# Fitting a minibinder to a lipoyl-binding domain

A methionine, with its flexible, greasy side chain, sat in a loop at the binding site of the target, a lipoyl-binding domain-containing protein from the Terrabacteria group. The starting design, a 93-residue minibinder, laid two helices against this loop and the neighboring strands.

Target sequence: MLYEVTMPKLGMTMEEGEIVEWHVQEGDYVREGDLVLTILTEKATVEIESPMSGRVVEIRVEAGEVVPIGEVVAVVDLDAPPPE

Starting binder sequence: QSMREKIRRIQEALREYRQISGFIMRQTPSFLRRRRENRRRERREQGQEEEEEEEAGNEPPTPEEQQQLDAYRQLFIDLHEEFFQRVLRILAQ

Folding the sequences together gives this model.
């Protein structure tokens, strides 16, 4: 099962956010609650965690890019086994 | 606009407010959990093997951690103000 990580809405007037830094790369296994990316909004710089455990199979948007709310920025495979 | 329509729009705004605030709240406990786990790992690597279950979570945040906690707080404050501004605008129409 593939889970799509999207740019979250952190304010009612927020339309977009900037990806400041990825803390993971493609192929990494992440666990629920692991830090995945830092985003910048008009109001704050905010750390975002993975809501689920899985393997990061794709990162679609590079750091420094501004993307609209709801755009898929990464894909996580929830069925991938954790590494030994 | 009728009062019924205004109430519907306010209910939609409230649902949006709740969804956003819920997401922000979920980041805060995970941040604190990561901090606790990182300290345990650092102590283990430094050879400081103590029973740290109750004490590890009570240390004051570092300046960087406090900055992130303040960011979450500011997001809630701004969200609340945006919601009220949205409601006032709906009632004025």

All structures and outcomes here were computed, so experiments might tell a different story. Each design was made by mutating the best design so far and was compared with it.

## Design 1

The binder received E to P at position 16 and D to A at position 78. E16, in the first helix, had formed a salt bridge with target K9 and touched M12, while D78, in the second, lay against target K43. The variant's engagement with the target likely faded. A78 still reached K43, but P16 made no lasting contact. Losing the charge pair and straining the helix with proline were plausible causes, though neither mutation was tested alone.

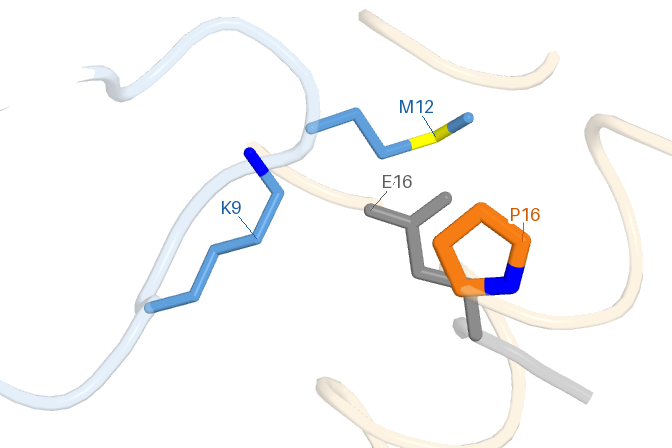
E to P at position 16 near target K9 and M12, with the old side chain gray, the new one orange and target residues blue. The close-ups each come from a single predicted structure, whose polar contacts are dashed; the text goes by what most predictions agree on, which may be fewer bonds.

## Design 2

The mutation was F to W at position 23, where the first helix rested on target P8, L10 and I48. The predicted outcome was a loss of binding. W23 touched the same residues, so the contacts offered no explanation; perhaps the larger ring fitted this hydrophobic patch less comfortably.

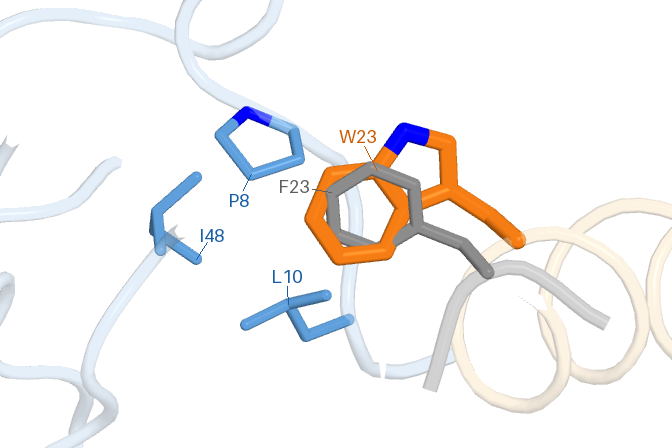
F to W at position 23, with target P8, L10 and I48.

## Design 3

This design combined R to E at position 26 with L to F at position 79. R26 had grazed target E49, and L79 had leaned on target M12. With both mutations, modelled binding weakened sharply. E26 lost touch with the target and F79 additionally reached G11, while binder L75 left target L10 and V46. Crowding by the ring or repulsion from the acidic target surface could have been responsible.

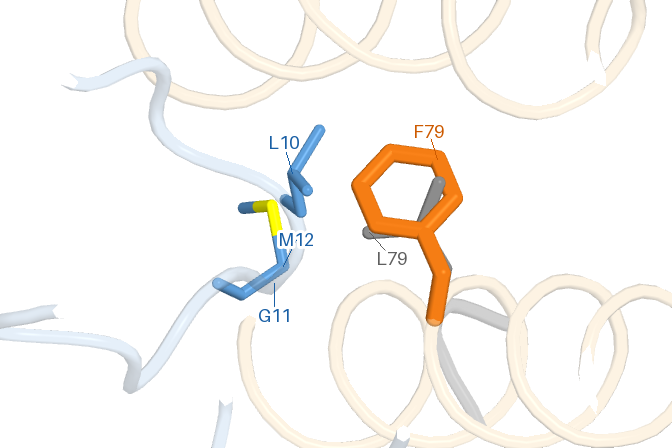
L to F at position 79, with target L10, G11 and M12.

## Design 4

E to F at position 16 replaced the glutamate beside target K9 and M12. Predicted binding dropped steeply, and the binder could not be placed reliably on the target. As with proline, the charge that complemented K9 was gone, which suggested that it mattered.

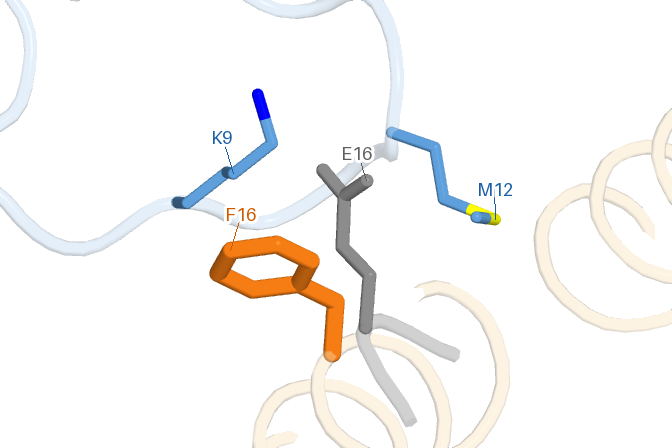
E to F at position 16, with target K9 and M12.

## Design 5

The first helix received Y to F at position 17 and F to K at position 31, where the old residues had only brushed target M12 and E47, respectively. The pair was expected to improve binding, and this became the best design so far. F17 remained marginal, whereas K31 formed a salt bridge with target E49 and a hydrogen bond to the E47 backbone. Lysine plausibly suited this acidic strand, although its contribution was not isolated.

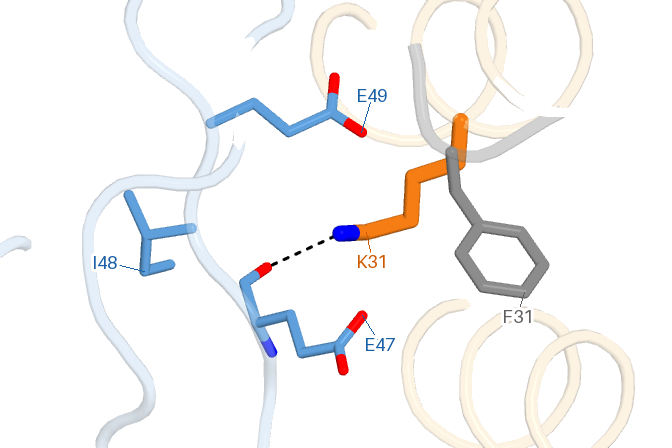
F to K at position 31, with target E47, I48 and E49.

## Design 6

Next came E to T at position 16 and I to Y at position 20. E16 had paired with target K9, and I20 had nestled along the loop from K9 to M12. Afterward, the binder likely bound far more loosely, and no trustworthy arrangement of the complex emerged. Losing the salt bridge, forcing a bulky ring against the loop, or both could explain this.

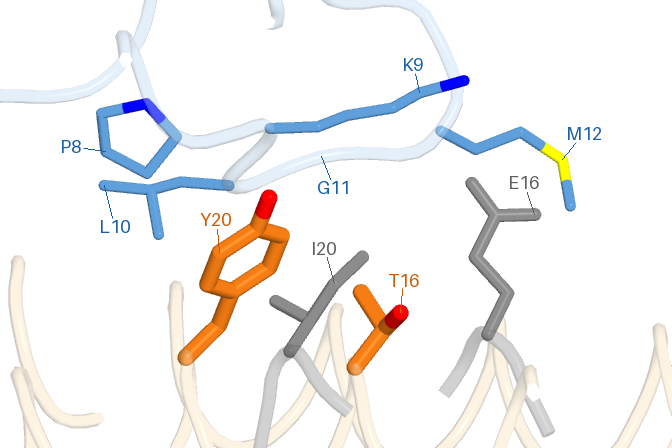
I to Y at position 20 and E to T at position 16, with target P8, K9, L10, G11 and M12.

## Design 7

S to N at position 30 changed a first-helix residue that scarcely reached target E49. Engagement with the target likely remained steady, and the mutation was not kept. N30 found no stable partner, so one small polar residue apparently did as little as the other.

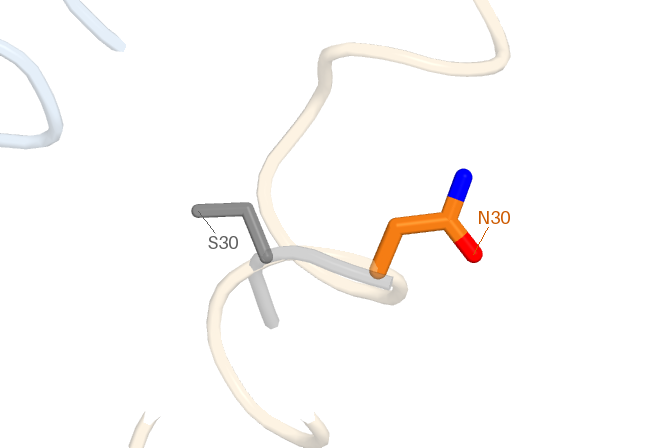
S to N at position 30, with the old binder laid onto the new pose and no target residue close enough to draw.

## Design 8

F to Q at position 17 replaced a ring at the fringe of target M12. The computed outcome was a loss of binding. Q17 actually made firmer contact with M12, but binder L75 and Q68 slipped off target L10 and V46, respectively. The ring may have helped hold the helices in position.

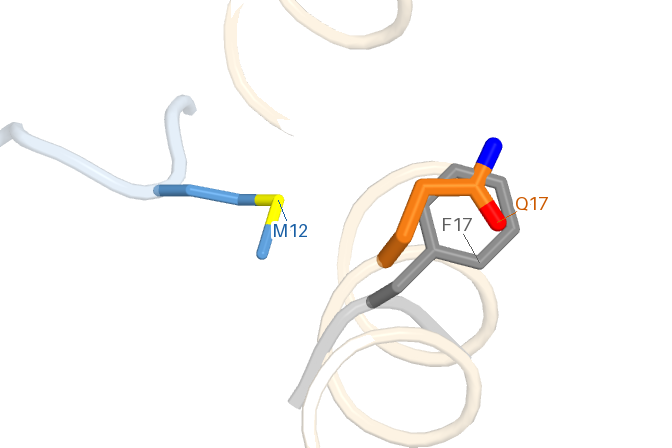
F to Q at position 17, with target M12.

## Design 9

The mutations were F to V at position 23 and E to K at position 82. F23 had covered target P8, L10 and I48; E82, in the second helix, had hydrogen-bonded to target T13 and the M12 backbone. With these changes, predicted binding weakened. V23 only skimmed the target, while K82 lost those hydrogen bonds and brought positive charge near target K43. Either could have been costly.

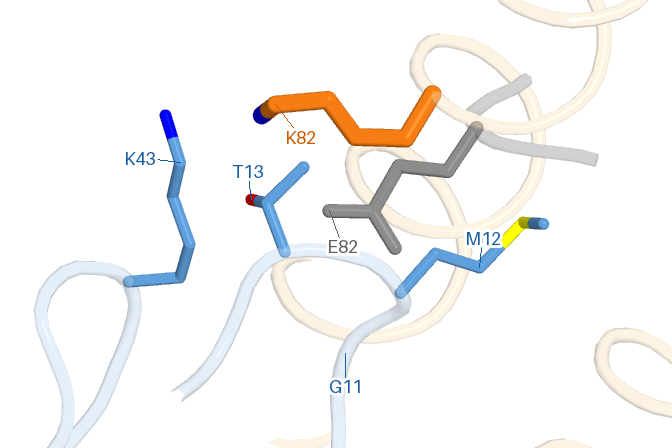
E to K at position 82, with target G11, M12, T13 and K43.

## Design 10

I to M at position 20 altered the side chain lying along target K9, L10, G11 and M12. Modelled binding dropped. M20 kept those neighbors, but binder E82 lost its hold on target G11 and T13. Branched, stiffer isoleucine may have seated the loop better.

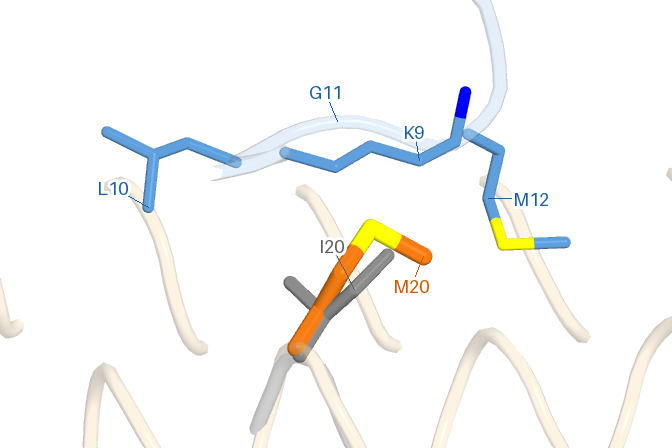
I to M at position 20, with target K9, L10, G11 and M12.

## Design 11

S to L at position 30 revisited the serine at the edge of target E49. This was expected to improve binding, and it became the best design so far. L30 settled against target E32, G33, E49, S50 and P51, and binder R33 gained a hydrogen bond to the E32 backbone. Leucine probably covered surface that serine and asparagine had left open.

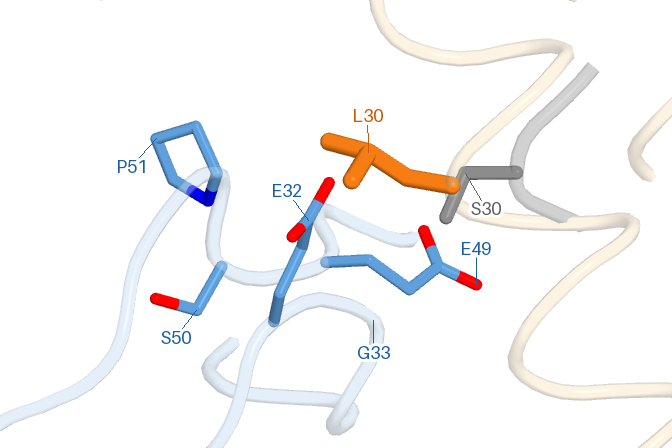
S to L at position 30, with target E32, G33, E49, S50 and P51.

## Design 12

This design paired R to L at position 33 with F to L at position 84. R33 had hydrogen-bonded to the target E32 backbone; F84 had no regular target partner. Afterward, the binder likely bound as before, and neither mutation was kept. L33 still touched E32 and L84 stayed clear, suggesting that the hydrogen bond was dispensable.

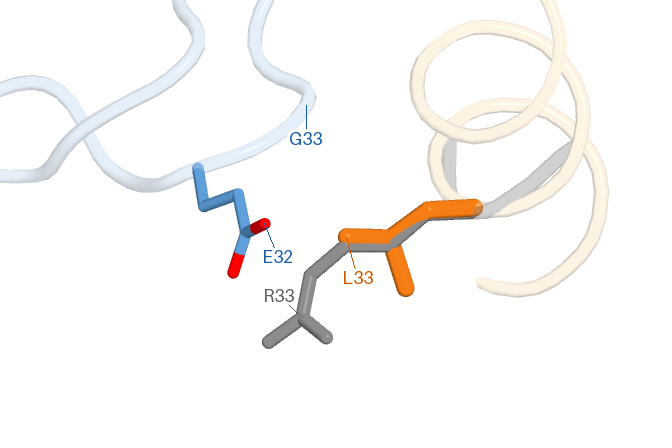
R to L at position 33, with target E32 and G33.

## Design 13

Q to D at position 68 changed a second-helix residue that lay on target V46 and E47 and hydrogen-bonded to the T45 and E47 backbone. Engagement with the target likely faded dramatically. D68 retained none of these contacts. Aspartate is shorter, cannot donate glutamine's hydrogen bonds, and was probably repelled by E47.

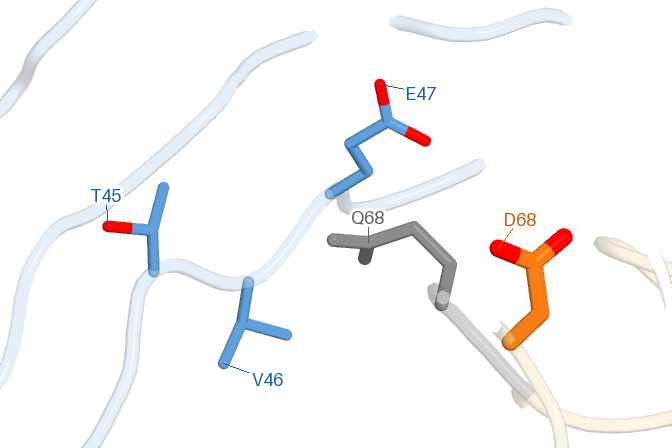
Q to D at position 68, with target T45, V46 and E47.

## Design 14

The mutations were A to I at position 56, in a loop, and P to E at position 63, in the second helix; neither old residue consistently touched the target. The predicted outcome was no real change in binding, and they were not carried forward. Both new residues also stayed off the interface, which probably explained this.

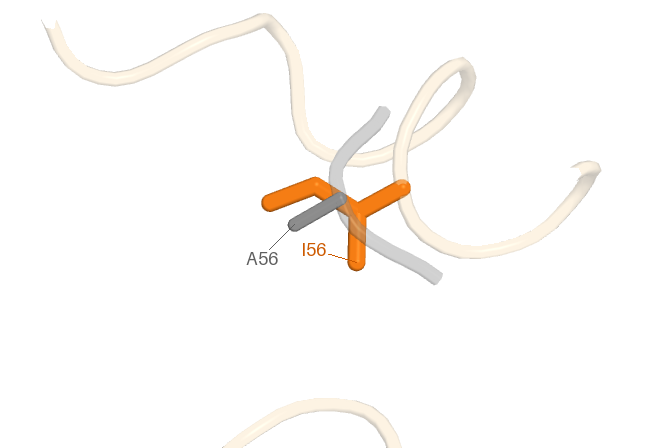
A to I at position 56, with no target residue close enough to draw.

## Design 15

R to P at position 73 replaced a second-helix residue with no persistent target contact. With this mutation, computed binding weakened. P73 did not engage the target either, but proline lacks the backbone hydrogen a helix needs, and it may have distorted the stretch carrying binder Q68, Y72 and L75.

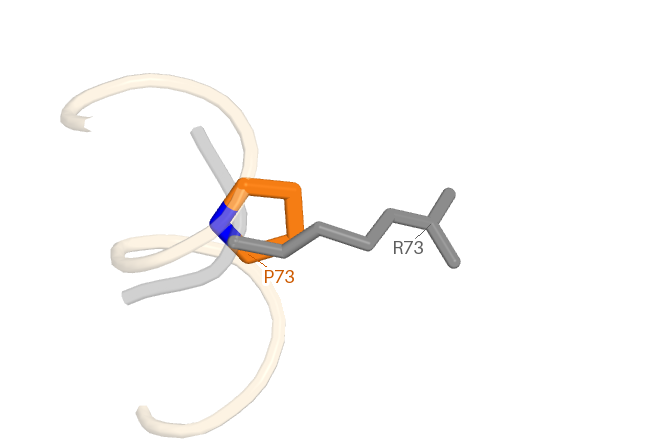
R to P at position 73, with no target residue close enough to draw.

## Design 16

The binder received Q to Y at position 27 and E to S at position 82. Q27 had touched target I48 and hydrogen-bonded to the E49 backbone; E82 had bonded to the target M12 backbone and formed a salt bridge with K43. Predicted binding dropped sharply. Y27 and S82 still touched I48 and M12, respectively, but those polar links vanished. Their loss was the likely cause, though the two mutations could not be separated.

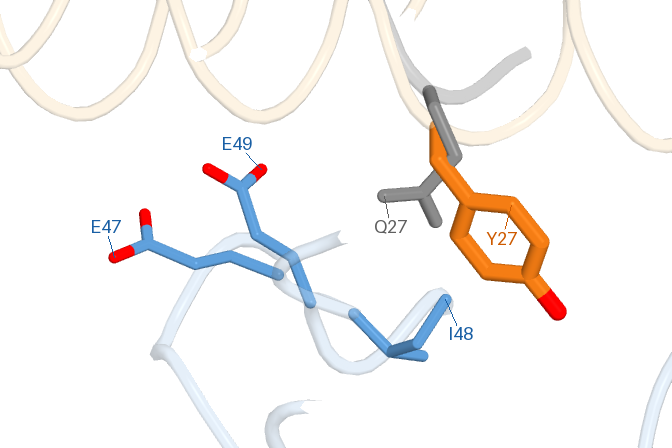
Q to Y at position 27, with target E47, I48 and E49.

## The final design

The best overall was design 11, carrying Y to F at position 17, S to L at position 30 and F to K at position 31. It was predicted to bind better than the start, with a confidently modelled interface.

Final binder sequence: QSMREKIRRIQEALREFRQISGFIMRQTPLKLRRRRENRRRERREQGQEEEEEEEAGNEPPTPEEQQQLDAYRQLFIDLHEEFFQRVLRILAQ

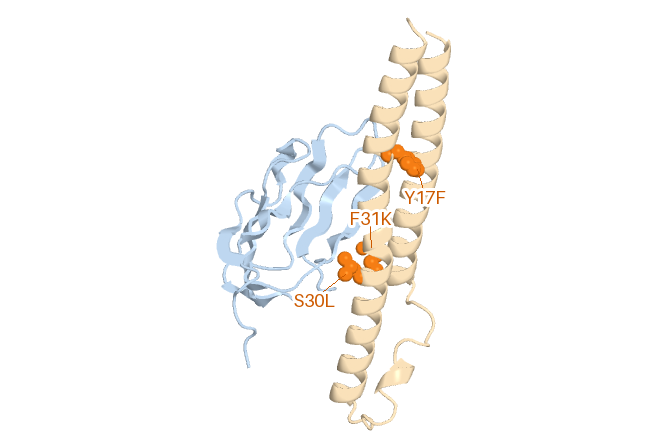
The final complex, with the target pale blue, the binder pale orange and side chains differing from the start as orange spheres.

## What this target wants from a binder

The predictions favored well-fitted hydrophobic side chains: binder I20 along the K9 to M12 loop, F23 on target P8, L10 and I48, and L30 beside target P51. Binder L79 and F83 also flanked M12, and F17 fared better than glutamine.

They also favored complementary charges, with binder E16 facing target K9, E82 facing K43, and K31 and R34 facing the acidic strand bearing E47 and E49. Binder Q68 and Q27 supplied hydrogen bonds to the target backbone. Support for positions 27, 31, 79 and 82 came only from paired mutations.

The predictions argued against helical prolines at positions 16 and 73, larger rings at 20, 23 or 79, aspartate at 68, and giving up either glutamate at 16 or 82.